Q: How does the starting antibody sit on sulfur carrier protein ThiS from Robiginitomaculaceae? Residues are numbered sequentially along each chain.
Target, ThiS: MYLIVNGHRYDNLEDDMTMSELLDYLKLPAKKIAIERNREIISKSTYNTVRLNDGDIMEIIHFIGGG
Starting antibody, heavy-chain and light-chain variable domains: VH: QVQLPESGPRLVKPSETLSLTCSVSGESIDDDDTGWTWIRQHPGKGLEWIGNIPDPDSTQYSPSLKTRLTISIDTSKNQFYLRLNSATAADTAVYYCARIKIEKQKKKKPTLIFDVWGQGTTVTVSS VL: DIVMTQSPLSLPVTPGEPASISCRSSQSLESHSGTNYLDWYLQKPGQSPQLLIYLASNRFSGVPDRFSGSGSGTYFTLKISRVEAEDVGVYYCMQVTKDSITFGQGTKVEIK

Computed backbone of the complex, before any changes:
Amino acid sequence: MYLIVNGHRYDNLEDDMTMSELLDYLKLPAKKIAIERNREIISKSTYNTVRLNDGDIMEIIHFIGGG
Amino acid sequence: QVQLPESGPRLVKPSETLSLTCSVSGESIDDDDTGWTWIRQHPGKGLEWIGNIPDPDSTQYSPSLKTRLTISIDTSKNQFYLRLNSATAADTAVYYCARIKIEKQKKKKPTLIFDVWGQGTTVTVSS
Amino acid sequence: DIVMTQSPLSLPVTPGEPASISCRSSQSLESHSGTNYLDWYLQKPGQSPQLLIYLASNRFSGVPDRFSGSGSGTYFTLKISRVEAEDVGVYYCMQVTKDSITFGQGTKVEIK
């Protein structure tokens, strides 16, 4: 499947990927972060269970950090 | 109510290290949606961002100060710190600590805001 | 770094009249989803800065509705529909990116 994250297209992702799996793929932490999926905020308690669909549009907000 | 008093020496001699403490009261410094920031304001000038420290292992520094700058956090004391080495007269300013927060209201885009500021402390670098 | 340029730098006003401040960025502040990451802060005399507007047009909690923000991309405007004496101070636009935070130079609003 493909996803749009912060305006960038990511192709050839595993089907039925969870939000947690996407964060691991993007090397983003699960803390100090906010995720909007298809214009709705995703609760942190559901990151391990919510499944992503082909063409999902996400905005991920995280702190400016060193790195 | 959250408060961010700044503290430290008000007079620093040239070439010495400028050191400030921000004491966070009214909430835990390691709250999940917050980060911590230093901002300064030179006499008669505008605001200048110094850097962020959202957690102990992650910092972002202003490029102009990066080589002299250390920001650190002590969660057990609920404090974060600014160290600016090799101070010069150009570092004379009012120094603010501020909370940077993830704003997550329903039906609005999430974003980062500076929603709480300290009262500021003036540091003078002079012989 | 993204350069933020405000105009005017000094804005004398008469109470009860409107005021307008512009902010131009050297790069677009608009994300792919159309969100503009531009904030406005007010620093009243002798006080710390306070947030007025976030994401170009959203009033922060407790900010009076006489303040409004608009704009997109590289050009943004803060408007005060009817200036009050308590509105004096220095107004700053600010951008937030993954790499840095920068403020405009400030616009000093004062009663003439």

A: The structures and binding effects discussed here all come from computation, not from experiment. In the starting model, heavy-chain D31, D32, D33 and T34 in the first loop (CDR-H1) meet the target's K32 and K44 through backbone hydrogen bonds and salt bridges. Heavy-chain P54 in CDR-H2 packs against the target's F63, and Q60 against its I64. The long CDR-H3 covers a greasy patch: heavy-chain I100, I102, P110 and L112 lie against the target's I33, A34, I61 and F63, while K109 forms a salt bridge with E36. In the light-chain's CDR-L1, S33 and Y37 hydrogen-bond to the target's E59, and H32 touches G7.

Q: What happens with heavy-chain G35R plus K101M, in CDR-H1 and CDR-H3?

A: This variant is predicted to destabilize the complex, so the start remains the running best. G35 and K101 both sit at the edge of the target's F63, making only slight contact. Neither new side chain settles into a reliable modelled position. A likely reason is that arginine brings bulk and charge close to an aromatic ring, but the two substitutions can't be separated.

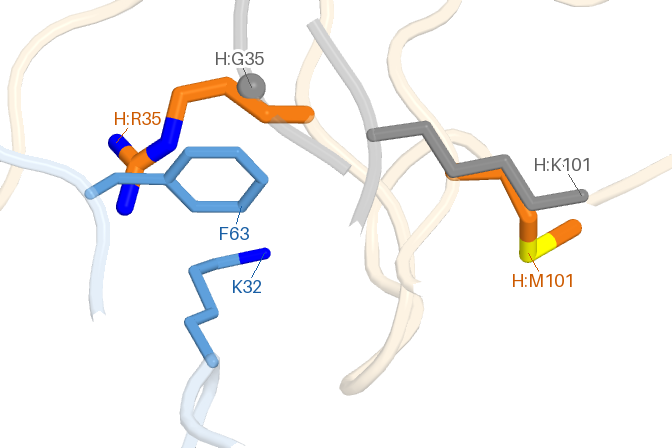
Heavy-chain G35R and K101M near the target's K32 and F63, with old side chains in gray, new ones in orange and target residues in blue. In every panel, a dashed line is a polar contact in that particular model; the discussion ignores those that don't recur across predictions.

Q: And light-chain S100R, in CDR-L3?

A: Predicted affinity is essentially unchanged, and the running best stays. S100 only grazes the target's I64, and R100 finds no lasting contact of its own. A position that contributes so little probably has little to lose, even to a large charged side chain.

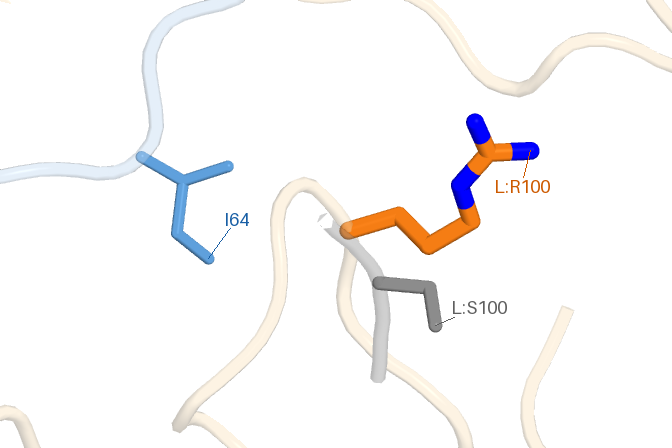
Light-chain S100R near the target's I64.

Q: What about heavy-chain T34I with P110R, in CDR-H1 and CDR-H3?

A: A predicted loss, and it is not carried forward. T34 supplies a backbone hydrogen bond to the target's K32, while P110 packs on A34, E36 and I61. Neither replacement is placed with confidence. Arginine's charge probably suits the greasy A34 and I61 poorly, though T34I may share the blame.

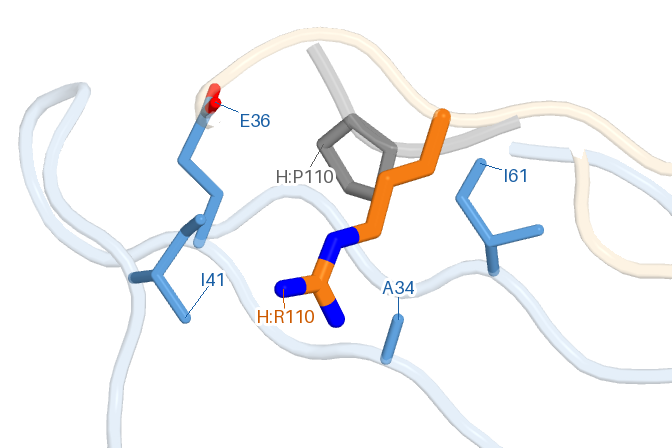
Heavy-chain P110R near the target's A34, E36, I41 and I61.

Q: Next come three together: heavy-chain G35A and Q60N, with light-chain D99G.

A: This variant is predicted to stabilize the complex, and it becomes the running best. Heavy-chain A35 now packs on the target's F63, which glycine barely reached. N60 keeps Q60's contact with I64 and adds side-chain hydrogen bonds to the backbone of F63 and G65. Light-chain G99 remains peripheral, moving from the edge of I64 to that of G65. Elsewhere, light-chain H32 reaches I4 and S33 gains a backbone hydrogen bond to R39, while heavy-chain D32 loses its backbone bond to K32. The small methyl group of A35 may help by filling space beside F63, but the gain belongs to the set.

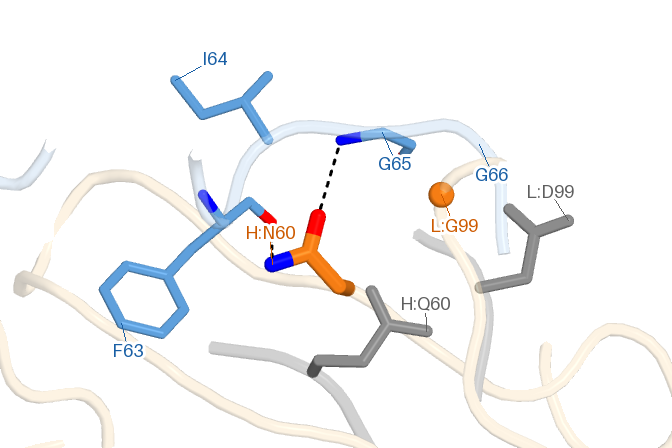
Heavy-chain Q60N and light-chain D99G near the target's F63, I64, G65 and G66.

Q: Does heavy-chain K109R, in CDR-H3, change anything?

A: No clear change is predicted, so the running best stands. K109 packs on the target's E36 and forms a salt bridge with it. R109 keeps both interactions and also packs on R39, a residue of the same charge. The preserved attraction and the new repulsion may roughly cancel.

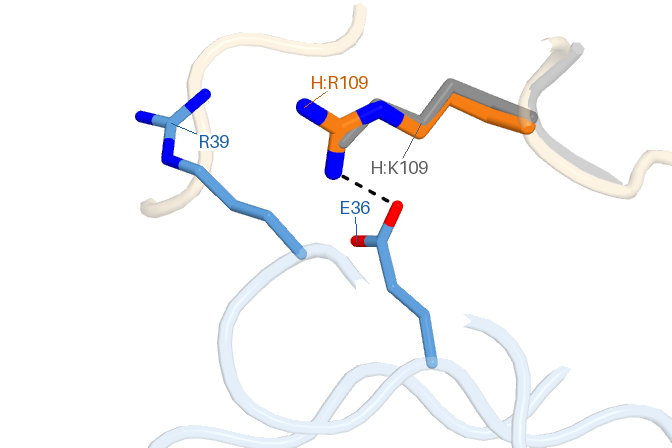
Heavy-chain K109R near the target's E36 and R39.

Q: How about a CDR-H3 triple, heavy-chain K104Y, K109T and P110I?

A: Predicted affinity comes out level, and the triple is set aside. Y104 replaces a lysine that sat near the like-charged K44 of the target, and packs on A34 and I41. I110 touches more of the target than P110 did, adding I35 and E36. Against that, T109 gives up the salt bridge to E36. The greasy contacts gained may be offset by the charge pair lost.

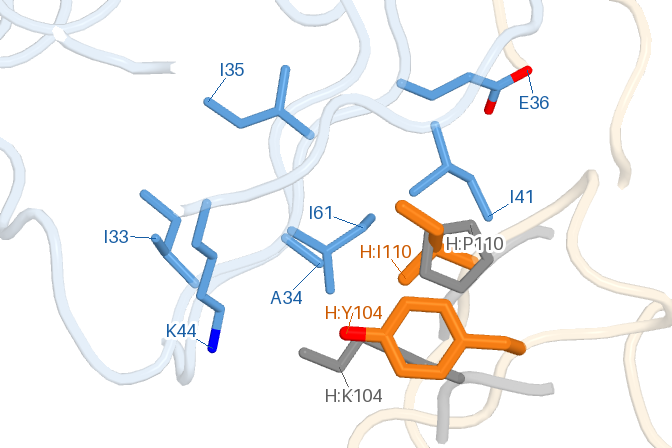
Heavy-chain K104Y and P110I near the target's I33, A34, I35, E36, I41, K44 and I61.

Q: What follows from heavy-chain P54E in CDR-H2 with light-chain S31A in CDR-L1?

A: The pair is expected to hurt binding, and the running best is kept. P54 packs on the target's F63 and makes a backbone hydrogen bond to K32; light-chain S31 hydrogen-bonds to E59. Neither new residue has a dependable modelled position. Alanine cannot make the serine side chain's hydrogen bond, and glutamate is a poorer match for F63 than proline, so either change could contribute.

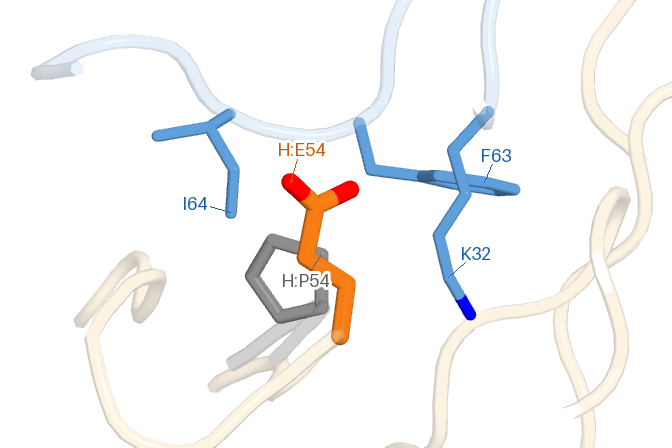
Heavy-chain P54E near the target's K32, F63 and I64.

Q: Then light-chain S33Q, alone in CDR-L1?

A: It is predicted to be neutral and isn't adopted. S33 hydrogen-bonds to the target's E36 and, through its backbone, to R39. The longer Q33 side chain bonds to the backbone of E36, N38 and R39, and packs on E36 and I57. It stays polar, as serine is, yet the extra contacts bring no predicted benefit, and the model doesn't show why.

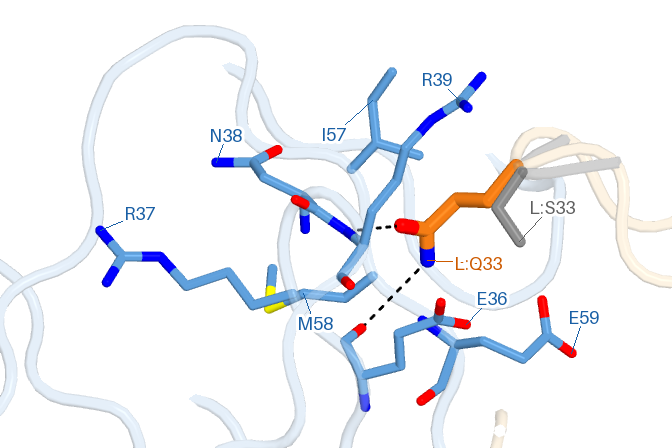
Light-chain S33Q near the target's E36, R37, N38, R39, I57, M58 and E59.

Q: Consider heavy-chain P54Y and Y61R, joined by light-chain S33A.

A: Predicted affinity is lower, so nothing is carried forward. P54 again starts out against the target's F63 and bonded to K32, S33 starts out bonded to E36 and R39, and Y61 has no lasting contact. All three replacements lack a trustworthy placement. Losing serine's hydroxyl may matter, as may tyrosine's bulk at 54, but the variant can't say which dominates.

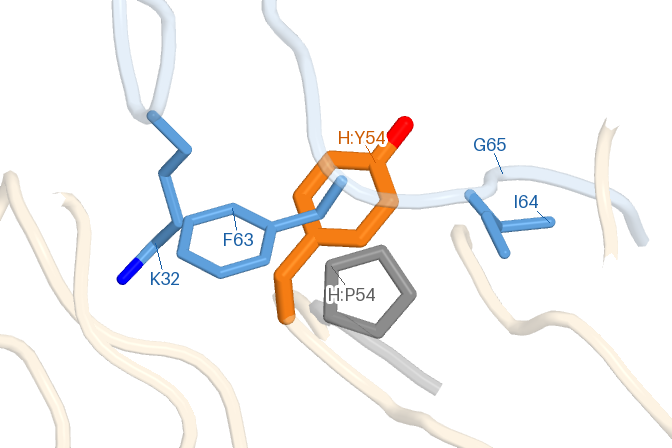
Heavy-chain P54Y near the target's K32, F63, I64 and G65.

Q: What does heavy-chain P110A do on its own?

A: A large predicted gain, making this the running best. P110 packs on the target's A34, I41 and I61. A110 keeps only I61 but adds a backbone hydrogen bond to E36. Nearby, heavy-chain K107 forms a backbone pairing with I41 and K104 packs on I41, while K109 loses its contact and salt bridge with E36. Alanine is smaller than proline and lacks its rigid ring, which probably lets the loop settle closer to the target's backbone.

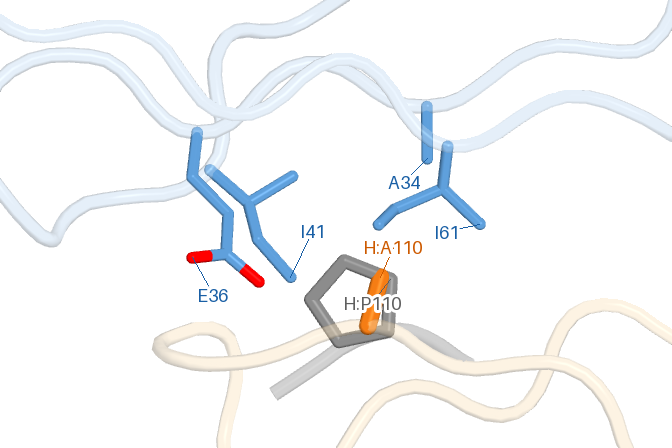
Heavy-chain P110A near the target's A34, E36, I41 and I61.

Q: Would more grease there help? Take heavy-chain D30E, K107L and A110L.

A: This variant is predicted to destabilize the complex severely, and A110 stays in the running best. L110 packs on five target residues, A34, I35, E36, I41 and I61, and keeps the backbone bond to E36. But L107 loses the pairing with I41, heavy-chain D33 loses its salt bridge with K44, and light-chain S33 loses its hydrogen bonds to E59. E30, like D30, only brushes K32. Leucine's bulk may push the neighboring contacts out of place, though K107L could also be responsible.

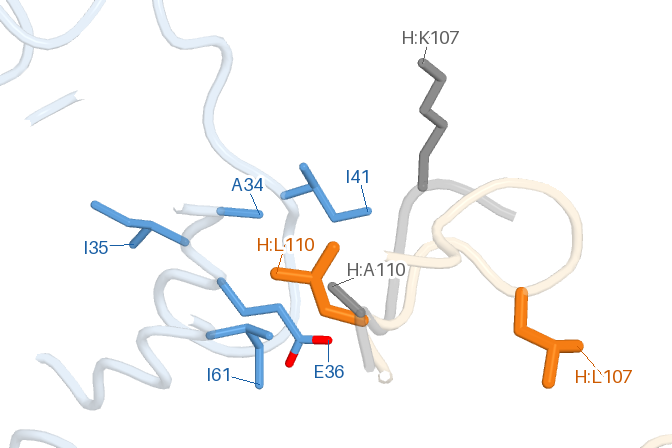
Heavy-chain A110L and K107L near the target's A34, I35, E36, I41 and I61.

Q: Now heavy-chain N60L in CDR-H2 with light-chain H32Y in CDR-L1?

A: The pair is expected to help, and it becomes the running best. By this stage N60 packs on the target's I64 and G65; L60 keeps I64 alone. Y32 holds all of H32's contacts: I4, G7, I57 and a backbone hydrogen bond to E59. Heavy-chain D32 and N52 gain side-chain bonds to the backbone of K32 and F63, and P54 now reaches I64. Heavy-chain A110 and light-chain I101 each lose a packing contact. Leucine against isoleucine is a sensible greasy match, but the credit is shared.

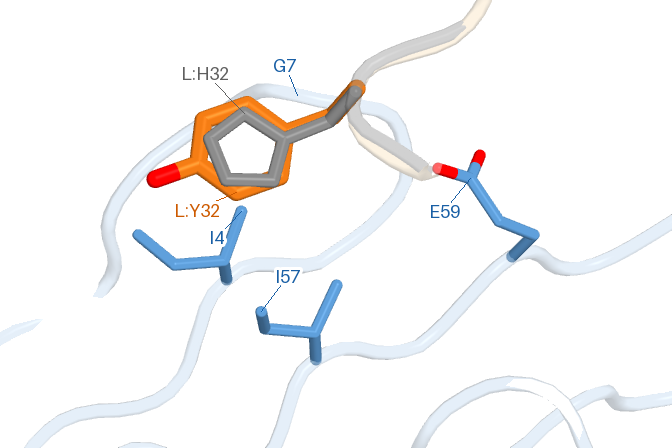
Light-chain H32Y near the target's I4, G7, I57 and E59.

Q: What of heavy-chain T59S and K101S with light-chain S33K?

A: A large predicted loss; the running best is untouched. Heavy-chain T59 and K101 barely meet the target's I64 and F63, whereas light-chain S33 bonds to R39 and E59. None of the new side chains is placed reliably. Lysine near R39 may add repulsion, but E59 could attract it, so charge alone doesn't settle the matter.

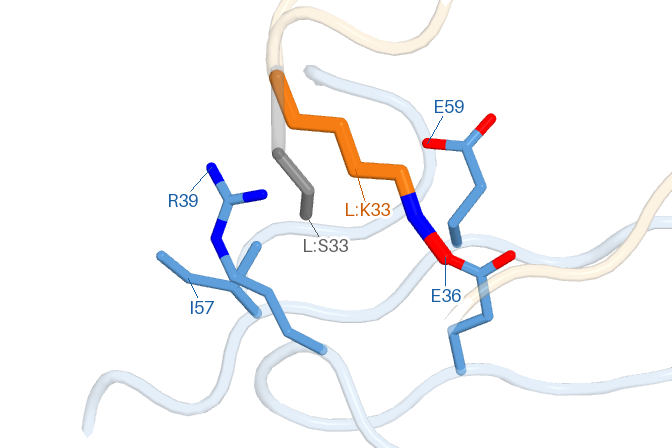
Light-chain S33K near the target's E36, R39, I57 and E59.

Q: Is heavy-chain K109R any different in this new setting?

A: The prediction is again a tie, and K109 is retained. Lysine now only skims the target's E36 and I41. Arginine packs on R39 despite the like charge, so any benefit from the added contact is probably cancelled by repulsion.

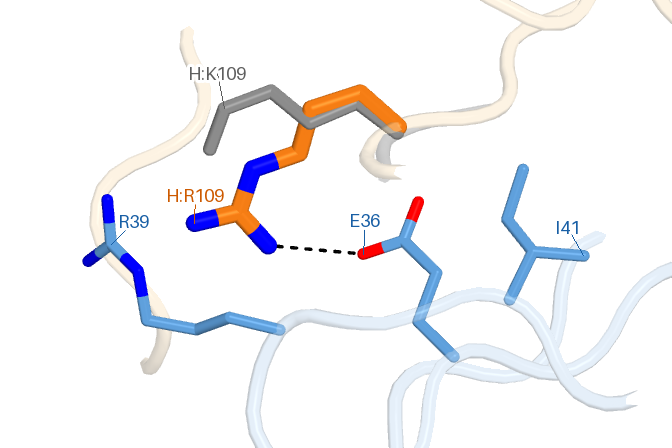
Heavy-chain K109R near the target's E36, R39 and I41.

Q: And heavy-chain D30A with light-chain S33Y?

A: Predicted affinity is lower, and the running best holds. A30 brushes the target's K32 just as D30 did. Y33 spreads over E36, N38, R39 and I57 and hydrogen-bonds to N38 and I57, but S33's bonds to E59 are gone. Heavy-chain A110 also loses its backbone bond to E36. The tyrosine is probably too large to preserve serine's close fit, though removing D30's negative charge near K32 could also cost something.

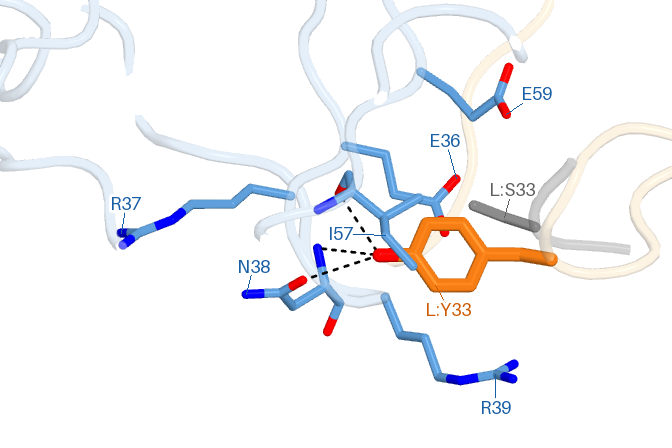
Light-chain S33Y near the target's E36, R37, N38, R39, I57 and E59.

Q: Which design finishes on top?

A: The one carrying heavy-chain G35A, Q60L and P110A with light-chain H32Y and D99G. It has a large predicted advantage over the start.
Final antibody, heavy-chain and light-chain variable domains: VH: QVQLPESGPRLVKPSETLSLTCSVSGESIDDDDTAWTWIRQHPGKGLEWIGNIPDPDSTLYSPSLKTRLTISIDTSKNQFYLRLNSATAADTAVYYCARIKIEKQKKKKATLIFDVWGQGTTVTVSS VL: DIVMTQSPLSLPVTPGEPASISCRSSQSLESYSGTNYLDWYLQKPGQSPQLLIYLASNRFSGVPDRFSGSGSGTYFTLKISRVEAEDVGVYYCMQVTKGSITFGQGTKVEIK

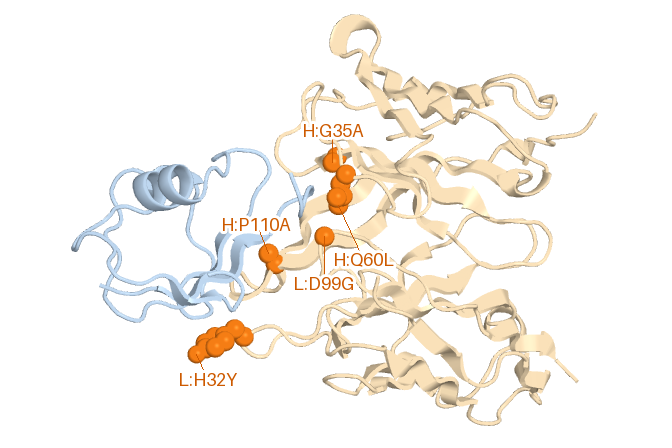
The whole final complex, with the target in pale blue, the antibody in pale orange and the side chains that differ from the start as orange spheres.

Q: So what does this target want from a binder?

A: The predictions favor a small residue at heavy-chain 110. Alanine alone brings a large gain, isoleucine in a triple only ties, and arginine and leucine appear in losing combinations. Extra contact there is no guarantee of better binding.

Around the target's F63 and I64, they favor compact, greasy side chains: alanine at heavy-chain 35, proline at 54 and leucine at 60. Glutamate and tyrosine at 54 both sit in losing variants, though never alone.

For the target's K32 and K44, the model relies on the acids at heavy-chain 31 to 33, which were never substituted, so their value is inferred from contacts.

Facing the target's E59 and R39, light-chain 33 seems to want a small polar residue. Glutamine ties, while alanine, lysine and tyrosine all appear in losing combinations. Tyrosine at light-chain 32 suits the pocket formed by I4, G7 and I57, with its credit shared.

Heavy-chain 109 tolerates lysine or arginine, and light-chain 100 tolerates arginine, so neither looks like a promising place to seek gains. What to avoid, on these predictions, is bulk or charge forced against the greasy patch, and new contacts bought by giving up established hydrogen bonds and salt bridges.